A tryptophan sits on a strand of the target, a bacterial glutaredoxin family protein, in a site it shares with a second tryptophan and a pair of helical glutamates. The binder is a nanobody, and each variant is made from the best design so far, called the incumbent. All structures and outcomes here come from computational prediction of the interface, not from measurement.

Target sequence: MLKVYAWNVCPHCKKTVDWLQTHKIPFQYLEIEEQPQEVIQQVIDANGGVDWVVPTLEYNGQWRKGQVFDPIRLEADLREWKLI

Starting nanobody: QVQLQESGGGLVQAGGSLRLSCAASGRLGRVLWMGWYRQAPGKEREFVATISRSGRTLYADSVKGRFTISRDNAKNTVYLQMNSLKPEDTAVYYCAALVPLPRDEDEPAKFRQYWGQGTQVTVSS

Co-folded model of the target and the binder:
């Protein structure tokens, strides 16, 4: 299942979540403040090993680093993962 | 620039107690996660405890029931109360914090993990 690592006050996280819900793509929302350190480290590693960046997406061991909400780019990335 | 300063380490006999403190200072935003790690000689740094801004705690199994983490969000300070200390708890204890970086509204949220310089805890038998 698609995982969305996010921060509840982050505007790009909110826009990403809203887009997924509107397009009826199943996902698990993971609030980053409530994740164990091992998960936080995985998100840091997916973003180049220095910074923790949100929103970050994961599907079947594949990671999409944190970036601004861009619906064209998001759709293209999800099509690459065969989620749409 | 963010700085973390640990204090409260020292030498104590087995069965004793210590309380560690760590204060974050500098260009701080909303400090999210704070925690403690430790490193004994010849071993990798290991997780001890974390506390989120909301107060959610997580402990390593080796310290559950003996250590208590707490924080004061107004002071950006985390504490570790260590009771029933054992020689196996001997290590340098490091404070860690997850701090938001400055950003424009059109950038994704970024946070950086900062580390203190460490404080020595030695538990004699």
């Amino acid at each position: 299942m698609l995982k969305v690592y996010a921060w509840n006050v982050c505007p790009h996280c909110k826009k990403t979540v809203d887009w997924l819900q509107t397009h009826k793509i199943p996902f698990q929302y993971l609030e980053i403040e409530e994740q164990p350190q091992e998960v936080i480290q995985q998100v840091i590693d997916a973003n180049g090993g220095v910074d923790w960046v949100v929103p970050t997406l994961e599907y079947n061991g594949q990671w999409r680093k944190g970036q601004v909400f861009d619906p064209i780019r998001l759709e293209a990335d999800l099509r690459e993962w065969k989620l749409i | 620039q963010v700085q973390l300063q640990e204090s409260g380490g020292g030498l104590v006999q087995a069965g004793g107690s210590l309380r560690l403190s760590c204060a974050a200072s500098g260009r701080l935003g909303r400090v999210l996660w704070m925690g403690w790690y430790r490193q004994a000689p010849g071993k990798e740094r290991e997780f001890v405890a974390t506390i989120s801004r909301s107060g959610r705690t997580l402990y390593a199994d080796s310290v559950k029931g003996r250590f208590t983490i707490s924080r004061d969000n107004a002071k950006n300070t985390v504490y570790l109360q260590m009771n029933s200390l054992k020689p196996e708890d001997t290590a340098v204890y490091y404070c860690a914090a997850l701090v938001p970086l400055p950003r424009d509204e059109d950038e994704p949220a970024k946070f950086r993990q900062y580390w203190g310089q460490g404080t020595q805890v030695t538990v004699s038998s």

Numbering runs sequentially along each chain and follows no antibody scheme. Mutations are always in the binder.

## Variant 1

Q: Binder R56 in CDR2 rests against target E34, and R112 in CDR3 forms a salt bridge with target D51. What does R56L+R112K do?

A: Predicted binding is reduced, and no reliable complex emerges. Leucine removes a positive charge beside an acid, and lysine may bridge less well than arginine, but neither effect is isolated.

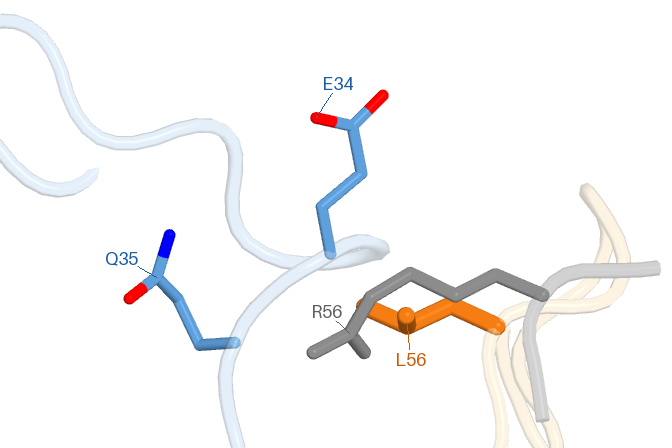
R56L beside target E34 and Q35, with the old side chain gray, the new one orange and target residues blue. Only one of the repeated predictions is pictured each time, with dashes for its possible hydrogen bonds; only those that persist from model to model count as bonds in the text.

## Variant 2

Q: In CDR3, K110 touches target V53, while F111 lies against target W7 and W52 and pairs with the latter's backbone. How does K110F+F111V fare?

A: It ranks lower, with its placement uncertain. Valine is probably too small to span both tryptophans, though the lost lysine may also matter.

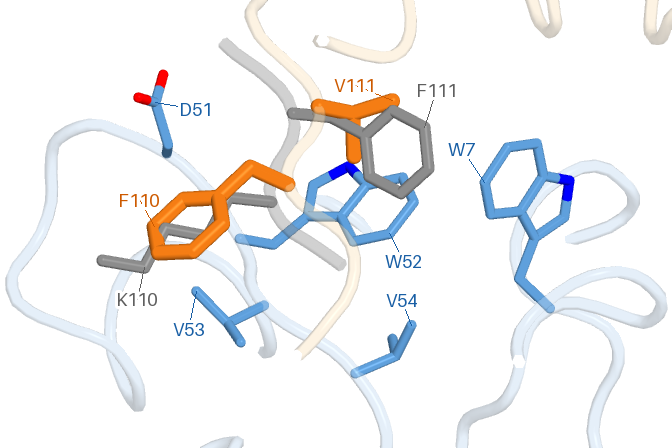
K110F+F111V near target W7, W52 and V53.

## Variant 3

Q: L32 in CDR1 contacts target E33, and binder R112 pairs with target D51. What follows from L32N+R112K?

A: The pair is expected to hurt, and the binder cannot be placed with confidence. R112K appears in a second losing variant, suggesting that the aspartate prefers arginine's broad charged group, but the loss of leucine's nonpolar surface could also be responsible.

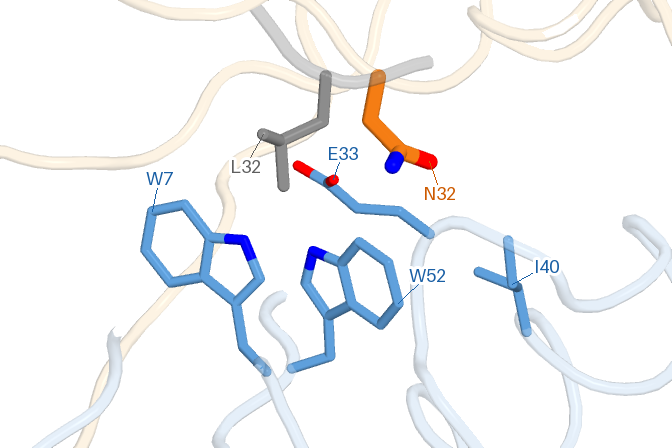
L32N among target W7, E33 and W52.

## Variant 4

Q: Binder S52 grazes target E33, and binder L98 meets target W52. In CDR3, A109 sits against target W7 and C10 and bonds to the V54 backbone, while F111 spans the tryptophans. What about S52D+L98I+A109G+F111M?

A: This set is predicted to weaken binding and gives no dependable structure. Aspartate may repel target E33 and glycine may loosen the loop, but the four mutations cannot be separated.

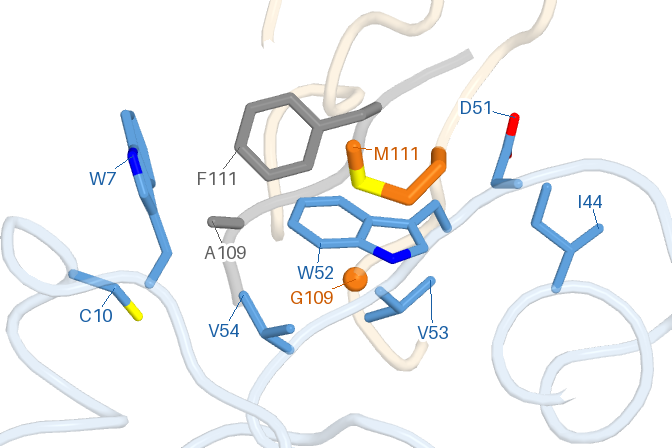
A109G+F111M near target W7, C10, W52 and V54.

## Variant 5

Q: W33 in CDR1 leans on target Q37 and I40, and binder K110 on target V53. How does W33F+K110V compare?

A: It ranks below the incumbent, without a trustworthy pose. One possibility is that short, branched valine cannot supply the reach or charge of lysine.

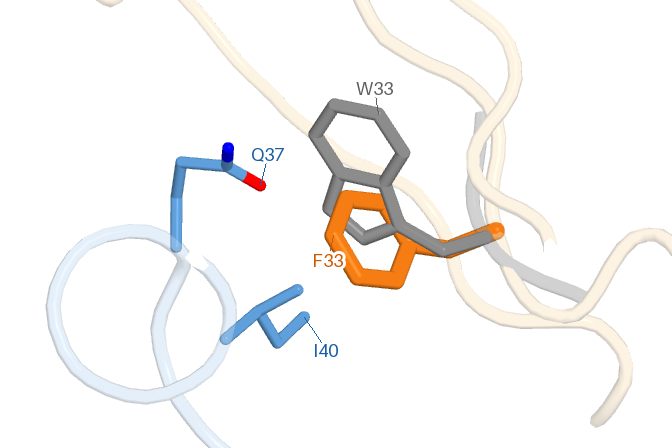
W33F beside target Q37 and I40.

## Variant 6

Q: R30 in CDR1 brushes target W7, V9 and E33. Binder S54 and P100 have no steady contact, and binder Q113 hydrogen-bonds to target Q37. What does R30Y+S54R+P100L+Q113R do?

A: Predicted binding is improved, and all four mutations carry forward. Binder Y30 and L100 both settle against target W7, while binder R113 bonds to target Q41. Binder R54 has no steady partner, and binder P108 leaves target G66. Better burial of the tryptophan plausibly contributes to the gain.

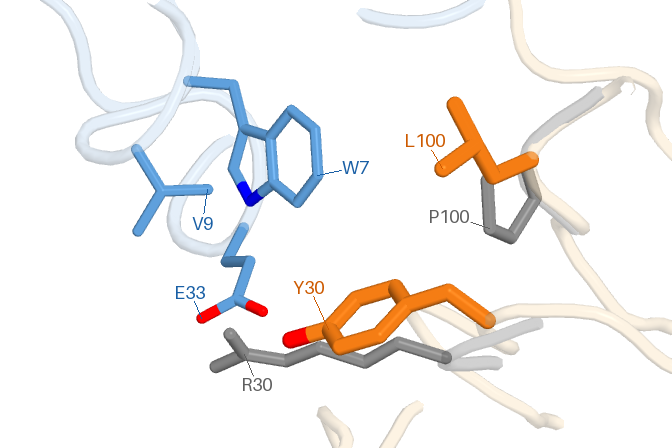
R30Y+P100L near target W7, V9 and E33.

## Variant 7

Q: Binder W33 now touches target Q37 and W52, and binder K110 still meets target V53. What comes of W33F+K110T?

A: Predicted binding is sharply reduced, leaving no reliable contacts to inspect. Threonine is short and branched like valine, so losing the long lysine may again be costly, although W33F accompanies both replacements.

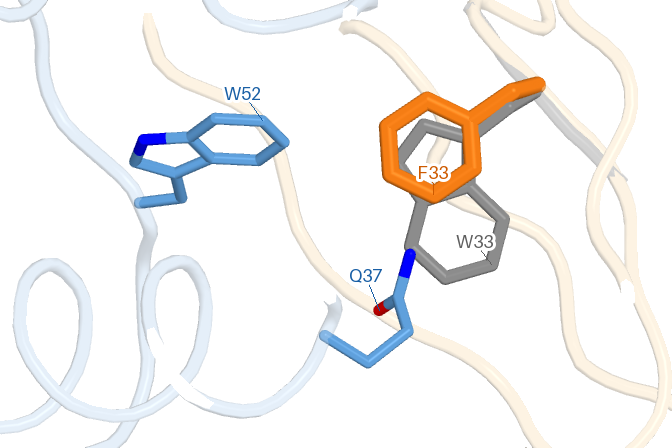
W33F beside target Q37 and W52.

## Variant 8

Q: Binder A109 touches target W7, and binder F111 touches both tryptophans. Their backbones bond to target V54 and W52, respectively. How does A109Y+F111V fare?

A: It ranks far lower, and its docking is unresolved. Tyrosine may crowd a spot where the backbones approach closely, while valine gives up a broad aromatic face.

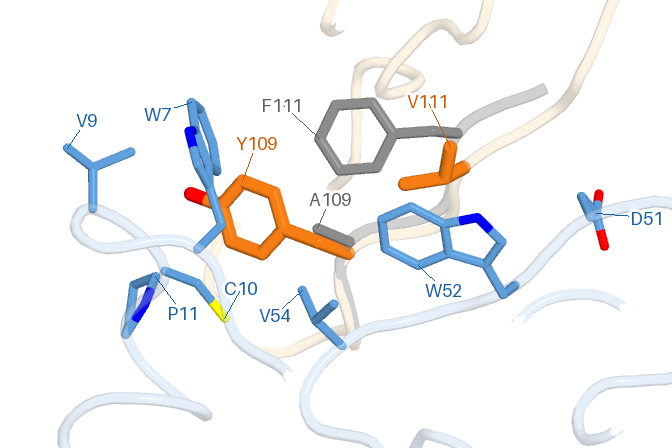
A109Y+F111V near target W7, C10, W52 and V54.

## Variant 9

Q: L58 in CDR2 skims target Q35 and P36, and L98 in CDR3 rests on target W52. What is the effect of L58D+L98M?

A: The pair is predicted to strengthen binding and joins the incumbent. Binder D58 only grazes target P36 and Q37, and binder M98 lightly touches target I40, I44 and W52. Binder R56 gains a hydrogen bond to the target E34 backbone. That bond may help, but the mutated residues' own contacts explain little.

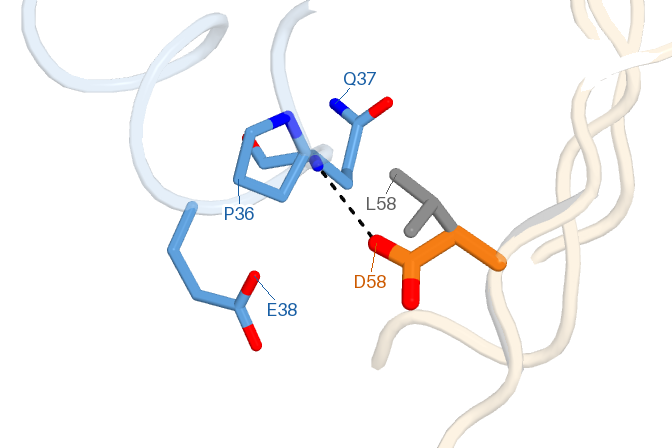
L58D beside target P36, Q37 and E38.

## Variant 10

Q: Binder L32 lies against target I32 and E33, while E107 in CDR3 just reaches target H12 and V68. What does L32Y+E107T do?

A: These mutations are expected to hurt. Binder Y32 keeps the old partners and adds packing and a hydrogen bond to target W7, while binder T107 stays peripheral. Binder M98 and F111 gain contact with target W52, but binder S52 loses its hydrogen bond to target E33. The larger ring may disturb the fit around that glutamate enough to outweigh the additions.

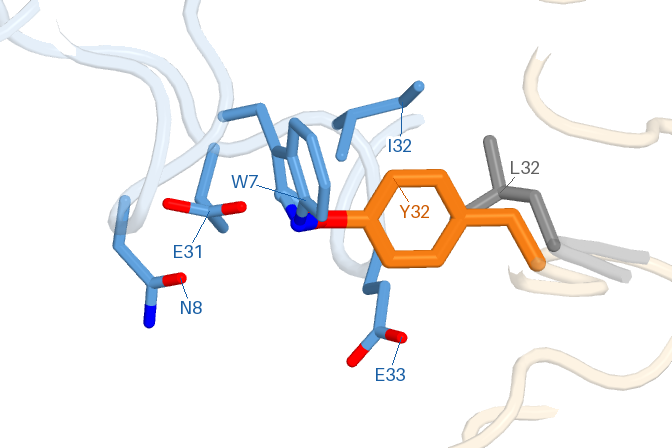
L32Y among target W7, I32 and E33.

## Variant 11

Q: In CDR1, V31 has no steady contact, and W33 now rests on target I40. How does V31I+W33F compare?

A: It ranks higher and becomes the incumbent. Binder I31 also lacks a steady partner, while binder F33 meets target E33 and I40. Binder D58, M98 and F111 gain packing against target P36, I40 and W52, respectively, and F111 leaves target I32. The smaller ring may let its neighbors settle. Since W33F is acceptable here, suspicion in variants 5 and 7 falls more on replacing K110.

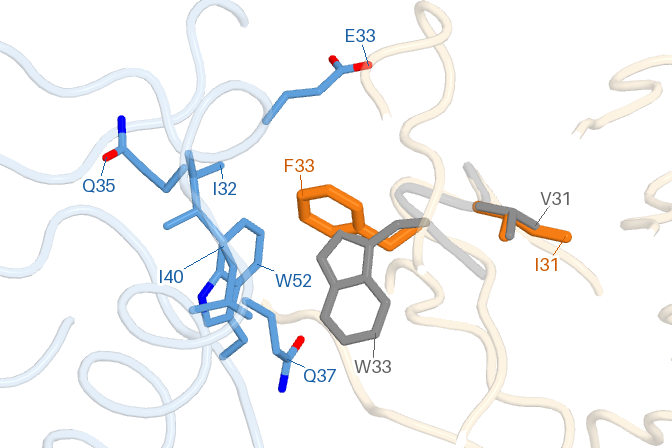
V31I+W33F with target E33, I40 and W52.

## Variant 12

Q: In CDR2, R54 now holds target E33 through packing, a salt bridge and a backbone hydrogen bond. Binder R56 touches target E34 and bonds to its backbone. What happens with R54S+R56S?

A: Predicted binding is essentially unchanged, so the incumbent stays. Binder S54 hydrogen-bonds to target E33, and binder S56 only skims the two glutamates. Binder S52 loses its bond to target E33, while binder K110 gains contact with target D51. The arginines may add little net benefit because water competes for such charged partners.

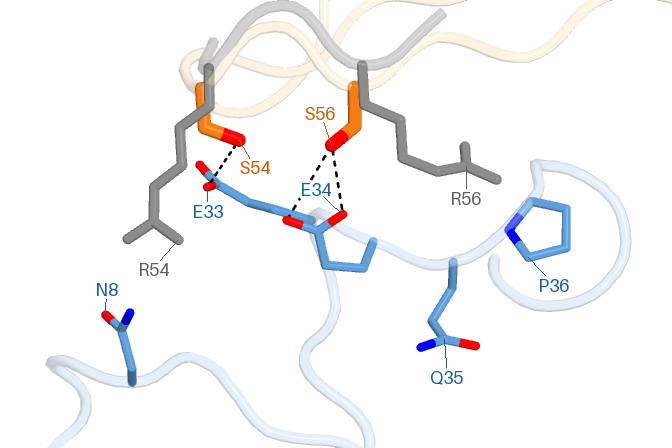
R54S+R56S beside target E33 and E34.

## Variant 13

Q: Binder L32 contacts target E33 and W52, and binder D106 brushes target H12 and V68. Binder A109 and F111 both touch target W7, with F111 also on target W52. What about L32Y+D106N+A109E+F111M?

A: The set is predicted to diminish binding greatly. Binder Y32 adds target W7, and binder N106 grazes only target V68. Binder E109 presses against target W7, C10 and V54, and binder M111 loses W7, though both keep their backbone bonds. Target E33 gains a bond from binder Y30 but loses those from binder S52 and R53. Burying a charge at position 109 and removing the ring at 111 are plausible costs.

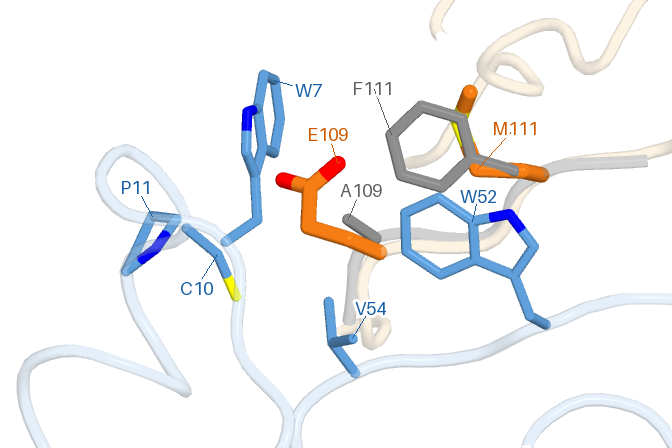
A109E+F111M near target W7, C10, W52 and V54.

## Variant 14

Q: The backbone of R53 in CDR2 bonds to target E33, and binder M98 lies against target I40 and W52. What does R53H+M98D do?

A: It is predicted to boost binding, and both mutations are kept. Binder H53 preserves the backbone bond, while binder D98 touches target W52 and hydrogen-bonds to it. Binder P108 gains target H12 and V68, and binder K110 gains target D51. Aspartate probably accepts a bond from the tryptophan's ring NH, which would suit this spot, although its contribution is not isolated.

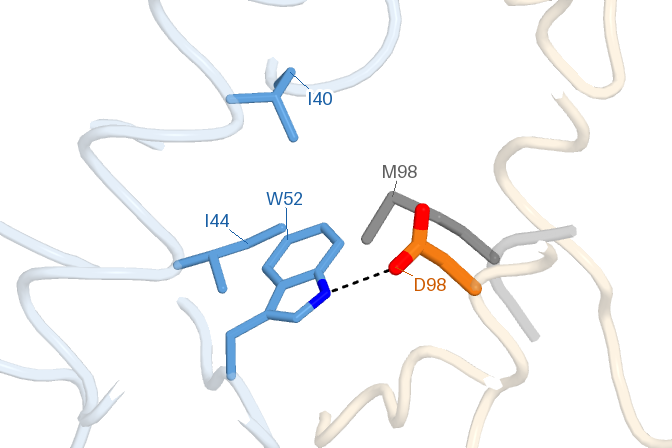
M98D among target I40, I44 and W52.

## Variant 15

Q: Binder R54 forms salt bridges with target E33 and E34, and binder F111 spans target W7 and W52. How does R54H+F111M fare?

A: Predicted binding is reduced. Binder M111 keeps target W52 and reaches V54 but loses W7, which binder L32 now touches. Target E33 bonds to binder H54 and Y30 while losing its bonds to binder S52 and H53. Because variant 12 tolerates losing R54, the missing aromatic ring is the likelier cause, though histidine may bring its own cost.

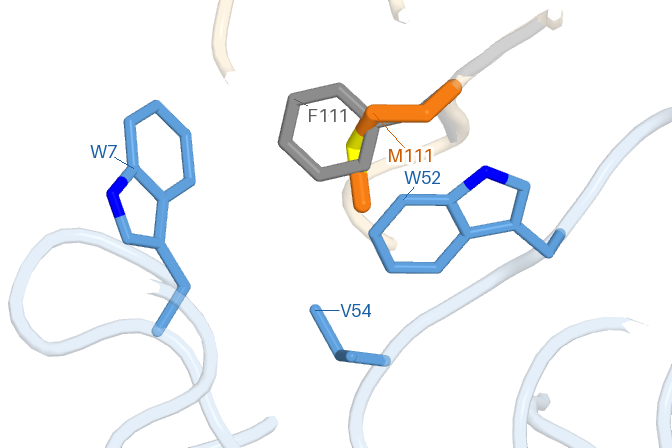
F111M beside target W7, W52 and V54.

## Variant 16

Q: In CDR1, Y30 touches target W7, and L32 touches target E33 and W52. In CDR3, A109 fits against target W7 and C10, and K110 lies along target D51 and V53. What follows from Y30F+L32R+A109V+K110N?

A: The variant ranks far below the incumbent and has no credible pose. Valine may crowd the alanine's niche, arginine puts charge into a packed position, and asparagine lacks lysine's reach. Any of these could contribute.

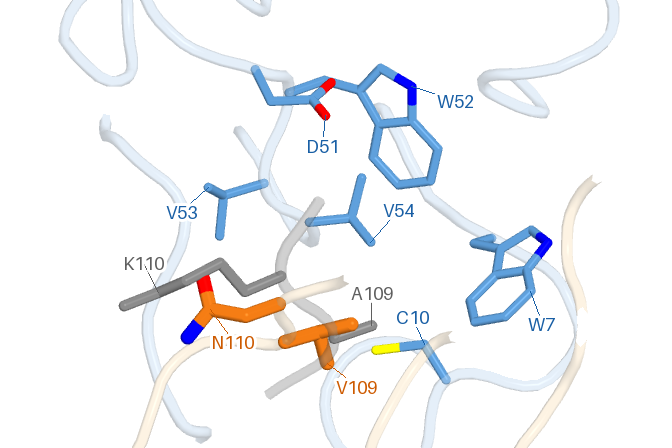
A109V+K110N near target W7, C10, D51 and V53.

## Variant 17

Q: L28 in CDR1 has no steady contact, and binder E107 only grazes target H12. What does L28I+E107Y do?

A: Predicted binding stays about level, and the incumbent is retained. Binder I28 finds no steady partner, and binder Y107 merely skims target H12 and V68. Binder F33 gains target I32 as binder D58 loses target P36. Both mutated positions seem too peripheral to matter much.

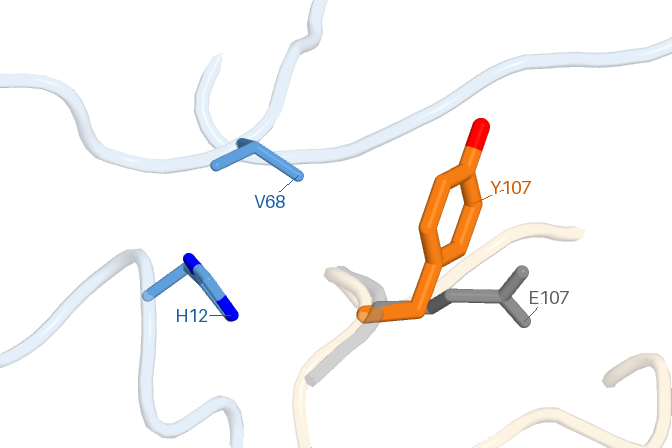
E107Y beside target H12 and V68.

## What the target wants

The best design is variant 14, which ranks far higher than the start and has a confidently predicted interface. It carries R30Y+V31I+W33F+R53H+S54R+L58D+L98D+P100L+Q113R.

Final nanobody: QVQLQESGGGLVQAGGSLRLSCAASGRLGYILFMGWYRQAPGKEREFVATISHRGRTDYADSVKGRFTISRDNAKNTVYLQMNSLKPEDTAVYYCAADVLLPRDEDEPAKFRRYWGQGTQVTVSS

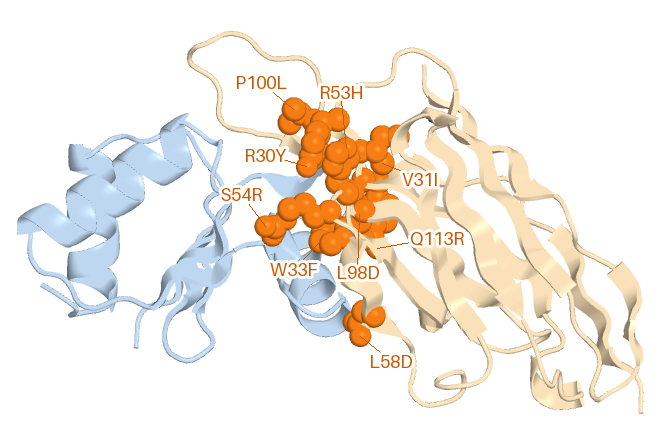
The final complex, with the target pale blue, the binder pale orange and side chains that differ from the start as orange spheres.

The predictions favor a binder that surrounds target W7 and W52 and pairs its CDR3 backbone with target W52 and V54. In that loop they favor a small alanine at 109, a long lysine at 110, an aromatic phenylalanine at 111 and an arginine at 112 facing target D51. Binder Y30 and L100 add nonpolar cover for target W7, and binder D98 offers target W52 a hydrogen bond.

Along the target's helices, the favored design places leucine at binder position 32 and phenylalanine at 33, with binder S52 and the neighboring backbone bonding to target E33. Framework Y37 bonds to target Q37. The arginines at binder positions 54 and 56 appear replaceable by serine, and positions 28 and 107 show some freedom.

The predictions disfavor bulk or charge at 109, loss of the ring at 111, and the tested replacements of binder L32, K110 and R112. Every variant combines mutations, so each of these preferences remains an inference.